Side-chain requirements of a minibinder for a DUF4279 protein

The target was a DUF4279 domain-containing protein from Microbacterium hydrocarbonoxydans, or possibly one domain of it. Its site comprised exposed strands and the helical surface beside them.

Target sequence: MNSSQPELTHTSRAYFRVTSSSMTLDEMIGVLGVAPSSGWSNGDRVTRGNGSFERVMTFSSWTLESPLGLDAPMHEKLESLYEPVLGLSWRLSGHDSLRCTLQLVQYFSEPGDLGFNLSNNWLSLLAAVGAEFDVDQYR

Starting 80-residue binder: MSGPSLEFVEYRDDDKTLIKVITIRSPDGKEHRIDLDELEDSMRFRVPFRDPTTGETLVLDIEISAIGDNRIRIGLRLVD

Backbone model:
């Protein structure tokens, strides 16, 4: 018996994001005590490869992305983030300027049965840190 | 020590219409089913929430918004 699902055509990402309009990325790293997977500071400029100025960021971002590959099940990605984010919760306390988001991104190659479940533990943690839960779906 | 949970399901019915539903399950046994295609604005739900640290029963305020065609935002706030 083989439980493999070779017909799965969807990929996804999961990450926890902290943003601020008043702190730099380095300041956020200092508060959180953990280096991000990626981020930027308010005032950073994003340029194209030809050197064209594209935009100036108006907020700072600190992102911790699930290390699992794009084809890993969403529940495993969420499990991989739970303990790290739980460990940040006390550091986030008292910093009203920090906004937190648990972000899911789903990429569909075609419509099909697809879903996610956000457990009581995750709802509890997100509520405790004042985080939003946001899902982007691209087809 | 059951608490609330949230599930999103996207599927095709028998006539291949894409259906998008969020279900919020409350610890008191109530279930709120939201068809995202019928969501005009945001909707808000308040469900019992047991603080796992103190054991105190609070209220979890859940706000569901469909933003554009491809984004779902769920706001969560504890209310005294």
């Amino acid at each position: 018996m083989n439980s493999s699902q070779p017909e799965l055509t969807h990929t996804s990402r999961a990450y926890f994001r902290v943003t601020s309009s008043s702190m730099t990325l380095d300041e956020m790293i200092g508060v959180l005590g953990v280096a991000p997977s990626s981020g930027w500071s308010n005032g950073d400029r994003v340029t194209r490869g030809n050197g064209s100025f594209e935009r100036v960021m108006t907020f700072s971002s600190w992102t911790l992305e699930s290390p699992l590959g794009l084809d890993a099940p969403m529940h495993e990605k969420l499990e991989s983030l739970y303990e790290p984010v739980l460990g940040l919760s006390w550091r986030l306390s008292g910093h009203d300027s920090l906004r937190c988001t648990l972000q899911l991104v789903q990429y569909f190659s075609e419509p099909g049965d697809l879903g996610f479940n956000l457990s009581n533990n995750w709802l509890s943690l997100l509520a405790a840190v004042g985080a939003e839960f946001d899902v982007d779906q691209y087809r | 020590m059951s608490g609330p949970s949230l599930e999103f399901v996207e599927y095709r019915d028998d006539d291949k219409t894409l259906i998008k539903v969020i279900t919020i399950r409350s610890p008191d046994g109530k279930e709120h089913r939201i068809d995202l295609d019928e969501l005009e604005d945001s909707m808000r739900f308040r469900v019992p929430f047991r603080d796992p640290t103190t054991g105190e029963t609070l209220v979890l305020d859940i706000e569901i918004s469909a933003i554009g065609d491809n984004r779902i935002r769920i706001g969560l706030r504890l209310v005294d």

All structures and binding effects were computed rather than measured. The binder's first strand paired with the target around Phe116 and Leu118, and its sixth with Phe133 to Gln137. Each candidate was built on, and compared with, the best design so far, termed the baseline. Throughout, substituted residues are the binder's and their contact partners the target's.

The first candidate combined Glu10→Ala, Tyr11→Glu, Ile19→Val and Phe49→Leu. Glu10 had touched Leu114 and Phe49 had touched Ser124, while the others had no steady partner. Engagement was predicted to be preserved, and the baseline stood. Ala10 gained a backbone hydrogen bond to Leu114, Glu11 grazed Asp113, Val19 reached Gln137, and Leu49 added Asn120 and Leu123. Gains and losses may have cancelled.

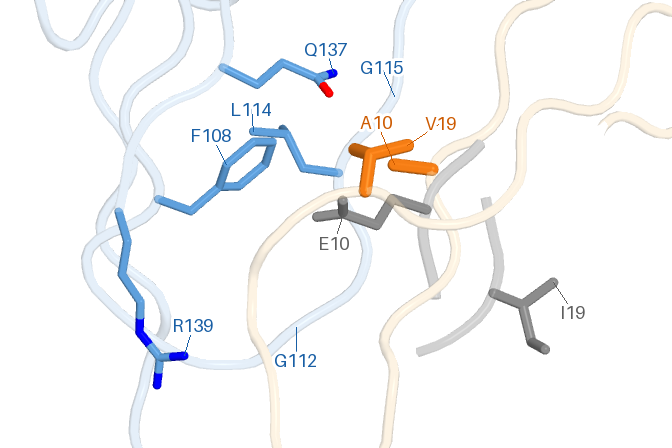
Glu10→Ala and Ile19→Val with target Leu114 and Gln137, showing old side chains in gray, new ones in orange and target residues in blue. Dashes in these pictures mark polar contacts in a single prediction; the text follows the consensus of the predictions, so the two can differ.

The second paired Leu6→Val with Tyr11→Trp. Leu6 had rested against Leu118 and Leu123, and Tyr11 had no steady partner. The pair was expected to fall behind the baseline and was discarded. Trp11 reached Phe108, Pro111 and Leu114, but Val6, though keeping its backbone bonds, lost side-chain contact with Leu118. Valine may have been too short, although neither substitution was isolated.

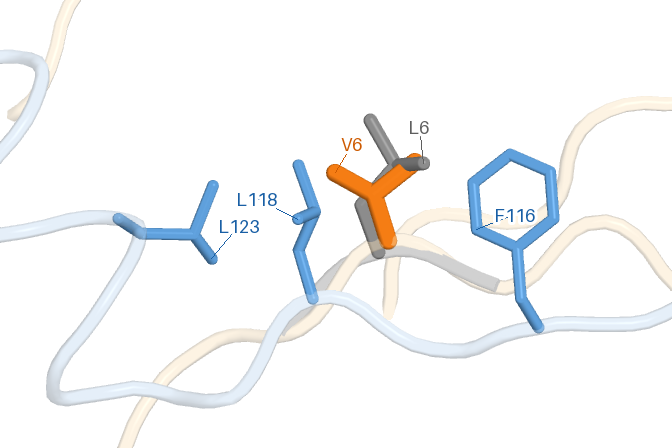
Leu6→Val with target Phe116, Leu118 and Leu123.

Phe49→Ile altered a residue lying against Ser124. It was predicted to benefit binding and became the baseline. Ile49 kept that partner, and binder Pro4 gained contact with Asn120. The contacts explained little, though a smaller side chain may have sat more easily against the helix.

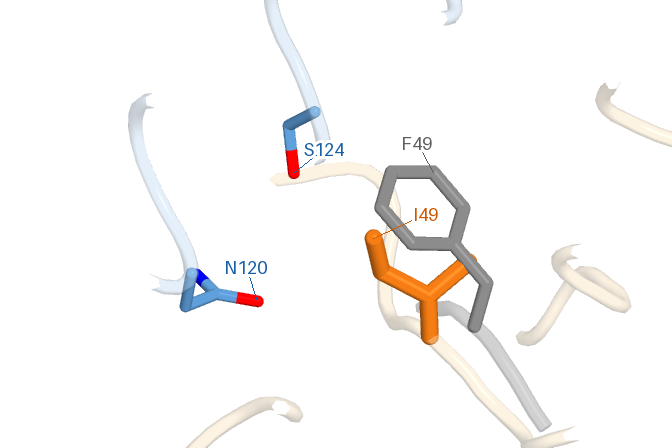
Phe49→Ile with target Asn120 and Ser124.

Next came Glu10→Ile with Ile72→Arg. Glu10 had touched Leu114 and hydrogen-bonded to its backbone, close to the like-charged Asp113, while Ile72 had paired with the backbone of Val135. Predicted engagement was severely impaired, and both were dropped. Ile10 met Phe108, Gly115 and Phe116, and Arg72 kept the pairing. Arginine may have placed a charge in nonpolar surroundings, but the contacts did not establish a cause.

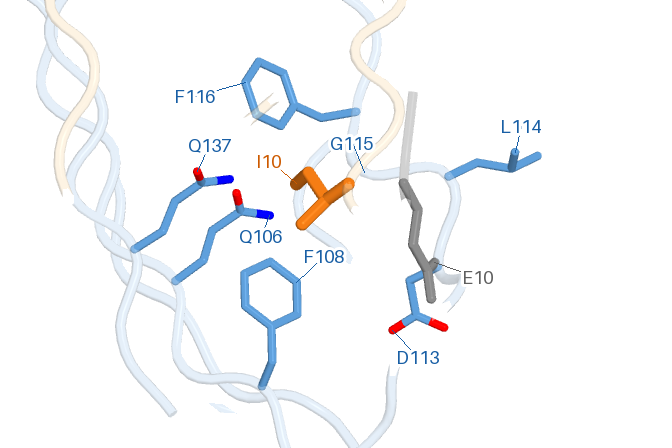
Glu10→Ile with target Phe108, Asp113, Leu114 and Phe116.

Leu6→Ser and Glu10→Lys replaced the residues contacting Leu118 and Leu123, and Leu114, respectively. This candidate was computed to lie far behind the baseline and was rejected. No reliable binding arrangement emerged. Both substitutions put polar groups beside leucines, so either could have been responsible.

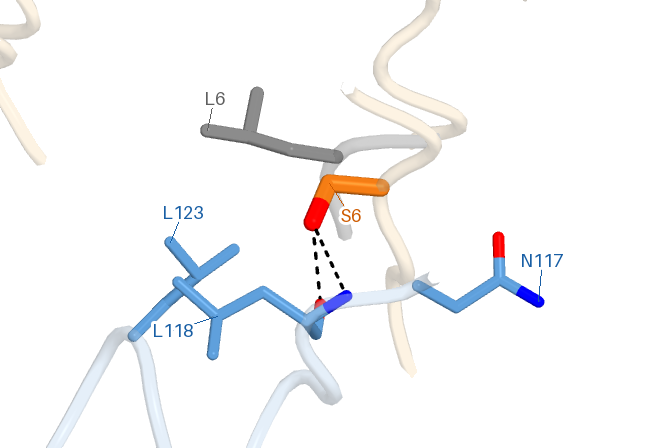
Leu6→Ser with target Asn117, Leu118 and Leu123.

Pro4→Leu was then combined with Glu10→Ile. Pro4 had touched Asn120 and Leu123, and Glu10 still lay by Asp113 and Leu114. The combination was beneficial in the prediction and was carried forward. Leu4 added hydrogen bonding to Asn120, plausibly because leucine has the backbone NH that proline lacks. Ile10 met Phe108 and Leu114 and removed a likely repulsion. Credit could not be divided, but the result pointed to Arg72 as the earlier liability.

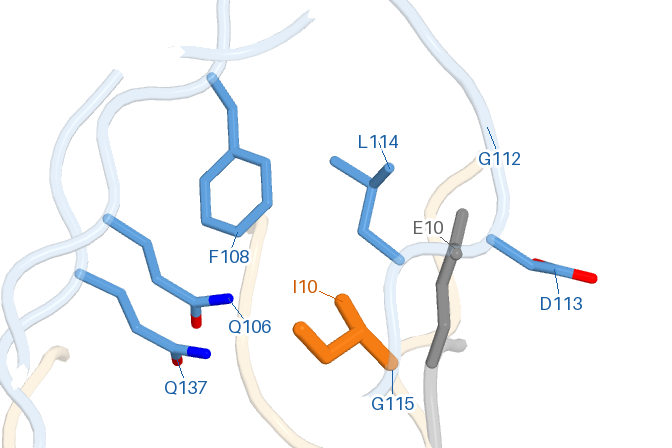
Glu10→Ile with target Phe108, Asp113 and Leu114.

The seventh candidate carried Lys20→Arg, Arg50→Phe, Pro52→Ile and Thr53→Phe. Arg50 had bonded to Asn120 through its backbone, Pro52 had touched Asn121 and Ser124, and the others lacked steady partners. Modelled engagement was enhanced, and all four entered the baseline. Arg20 hydrogen-bonded to Gln137, and Phe50 kept the backbone bond. Ile52 added Leu125 and a backbone bond to Ser124, while Phe53 covered Leu86, Ser89, Leu125 and Ala128. Burial of this largely nonpolar helical surface probably helped, though no substitution was tested alone.

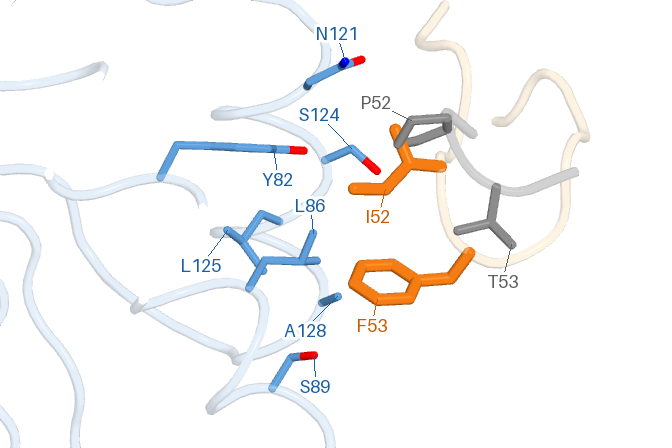
Pro52→Ile and Thr53→Phe with target Leu86, Ser89, Ser124, Leu125 and Ala128.

Leu78→Arg changed a residue adjoining Ala127. It was expected to finish level with the baseline and was not kept. Arg78 touched Ala127 and Ala128, perhaps using its aliphatic stem much as leucine had.

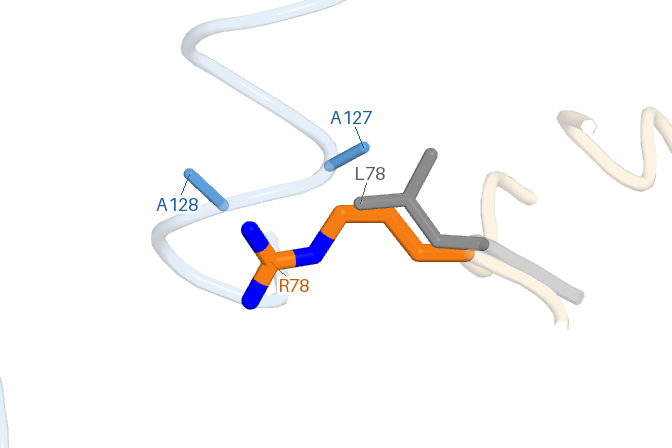
Leu78→Arg with target Ala127 and Ala128.

Ile10→Tyr was paired with Phe50→Ser. Ile10 had lain against Phe108 and Phe116, and Phe50 had bonded to Asn120 through its backbone. The predicted effect was inconsequential, leaving the baseline unchanged. Tyr10 lost Phe108 but contacted Gln106, Leu114, Gly115 and Phe116. Ser50 retained the bond, suggesting that this position contributed mainly its main chain.

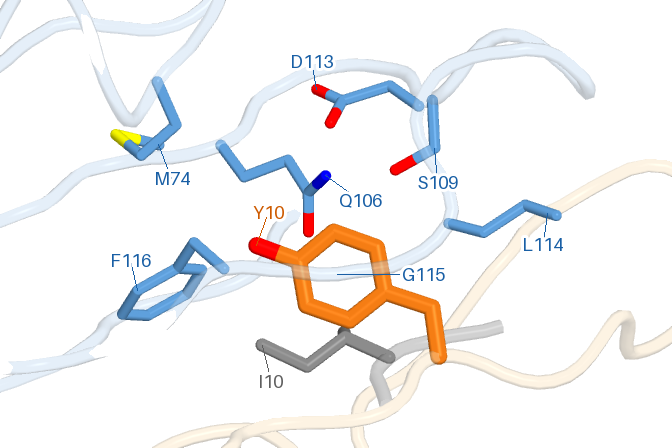
Ile10→Tyr with target Gln106, Leu114, Gly115 and Phe116.

Asp13→Asn concerned a loop residue that only brushed Pro111. Engagement was predicted to be preserved, and the substitution was set aside. Asn13 remained equally peripheral, so its charge probably mattered little.

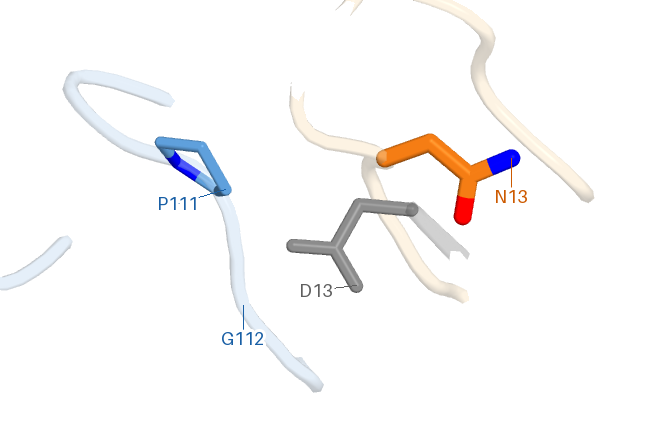
Asp13→Asn with target Pro111 and Gly112.

Leu4→Lys replaced a residue that hydrogen-bonded to Asn120 and lay against both it and Leu123. The model placed it far behind the baseline, which was retained. Lys4 merely skimmed Asn120, having lost the hydrogen bonds and Leu123. Since proline and leucine had both reached Leu123, a nonpolar side chain appeared to anchor this end.

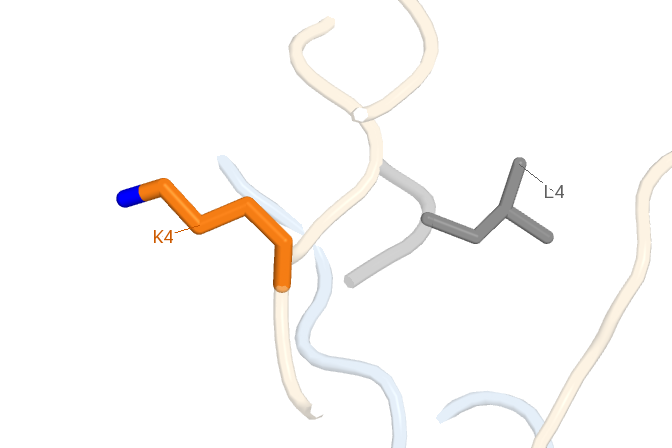
Leu4→Lys, with the old binder laid onto the new pose and no target residue near enough to draw.

Tyr11→Glu was next tried alone, at a point when Tyr11 touched Gly112. It was predicted to harm binding greatly and was rejected. Glu11 had no steady partner, and nearby acidic target residues may have repelled it. The first candidate had tolerated this substitution, however, so its cost apparently depended on the surrounding sequence.

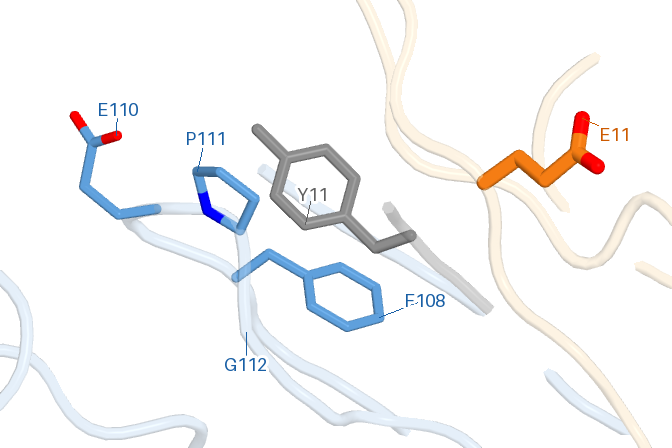
Tyr11→Glu with target Phe108, Glu110, Pro111 and Gly112.

Gly3→Lys was combined with Asn70→Val. Gly3 had scarcely met Asn120, while Asn70 had paired with the backbone of Gln137 and touched Tyr138. Computed engagement was maintained, and neither was adopted. Lys3 settled against Asn120, and Val70 kept both the pairing and Tyr138, which probably accounted for the tolerance.

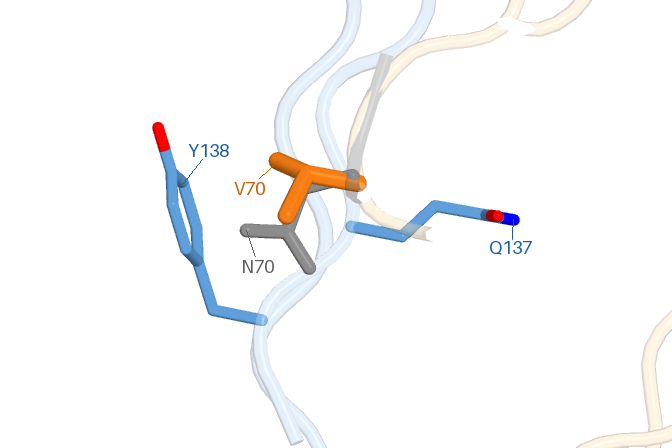
Asn70→Val with target Gln137 and Tyr138.

In the candidate with Leu6→Gln and Val9→Ala, Leu6 had paired with Leu118 and touched Leu123, whereas Val9 had no steady partner. It was expected to trail the baseline by a wide margin and was discarded. Gln6 lost both partners and bonded instead to the backbones of Phe116 and Asn117, while Ala9 made no steady contact. A polar residue probably disturbed the strand pairing, though Ala9 could also have weakened the strand.

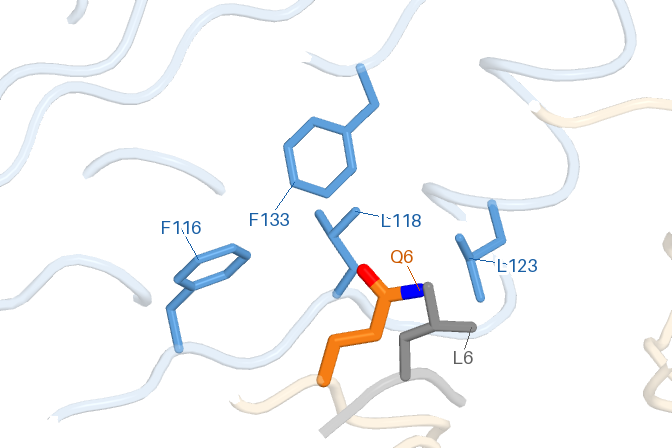
Leu6→Gln with target Phe116, Leu118, Leu123 and Phe133.

Phe53→Glu and Arg71→Gln altered the residue covering the patch around Leu86 and Leu125 and one that formed a salt bridge with Asp136. The pair was predicted to be very harmful and was dropped. The complex could not be modelled with confidence. A charge facing the nonpolar patch, the missing salt bridge, or both could explain this.

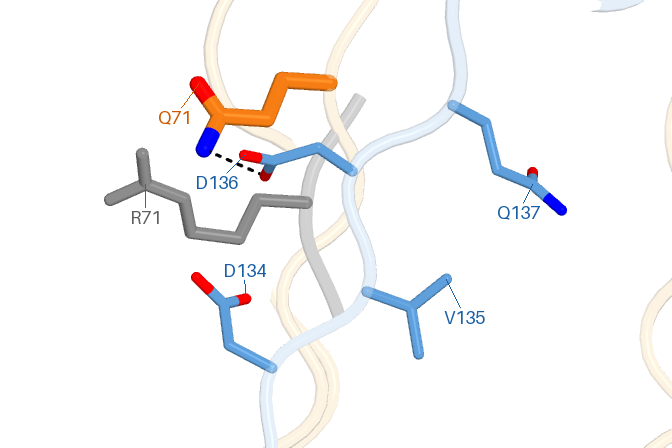
Arg71→Gln with target Asp134, Val135, Asp136 and Gln137.

Ile34→Val shortened a third-strand residue with no steady target contact. Engagement was predicted to be preserved, and the baseline stood. Val34 likewise made none, as suited a conservative change outside the interface.

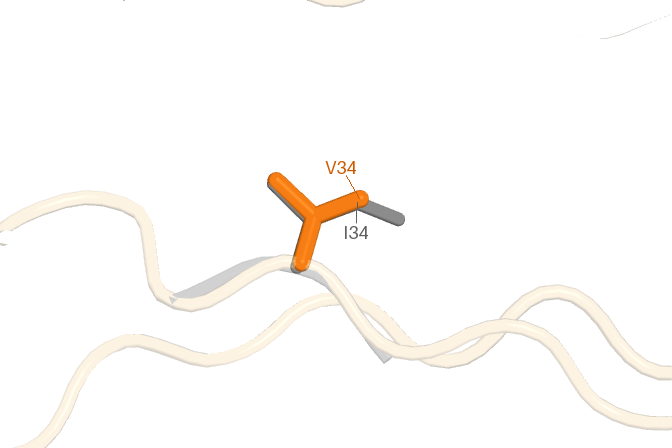
Ile34→Val, with no target residue near enough to draw.

The best design was therefore the seventh candidate, carrying Pro4→Leu, Glu10→Ile, Lys20→Arg, Phe49→Ile, Arg50→Phe, Pro52→Ile and Thr53→Phe. Its modelled interface was confident, and its predicted binding far surpassed that of the start.

Final sequence: MSGLSLEFVIYRDDDKTLIRVITIRSPDGKEHRIDLDELEDSMRFRVPIFDIFTGETLVLDIEISAIGDNRIRIGLRLVD

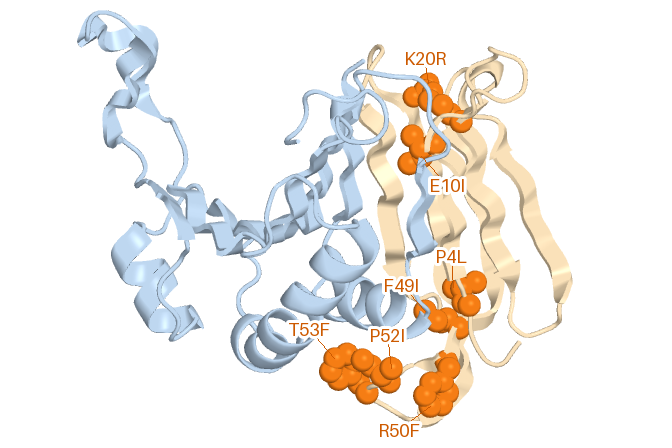
The final complex, with the target pale blue, the binder pale orange and side chains differing from the start as orange spheres.

Overall, the predictions favored backbone pairing along both target strands, through binder positions 6, 8 and 10 and positions 70, 72 and 74, supported by nonpolar side chains. They favored leucine at 4 and 6 against target Leu123, isoleucine or tyrosine at 10 near Phe116, tyrosine at 11, and isoleucine at 49. On evidence from combined substitutions, they also favored Ile52 and Phe53 over the target helices. Binder Phe8, Ile74 and Leu76 supplied further nonpolar contact but were never varied, and Arg71 and Arg73 complemented target Glu132, Asp134 and Asp136. Positions 3, 13, 34, 50, 70 and 78 tolerated the changes tried. The predictions argued most directly against lysine at 4 and, in the final context, glutamate at 11, and less certainly against shorter or polar residues at 6, charge at 53 or 72, and loss of Arg71.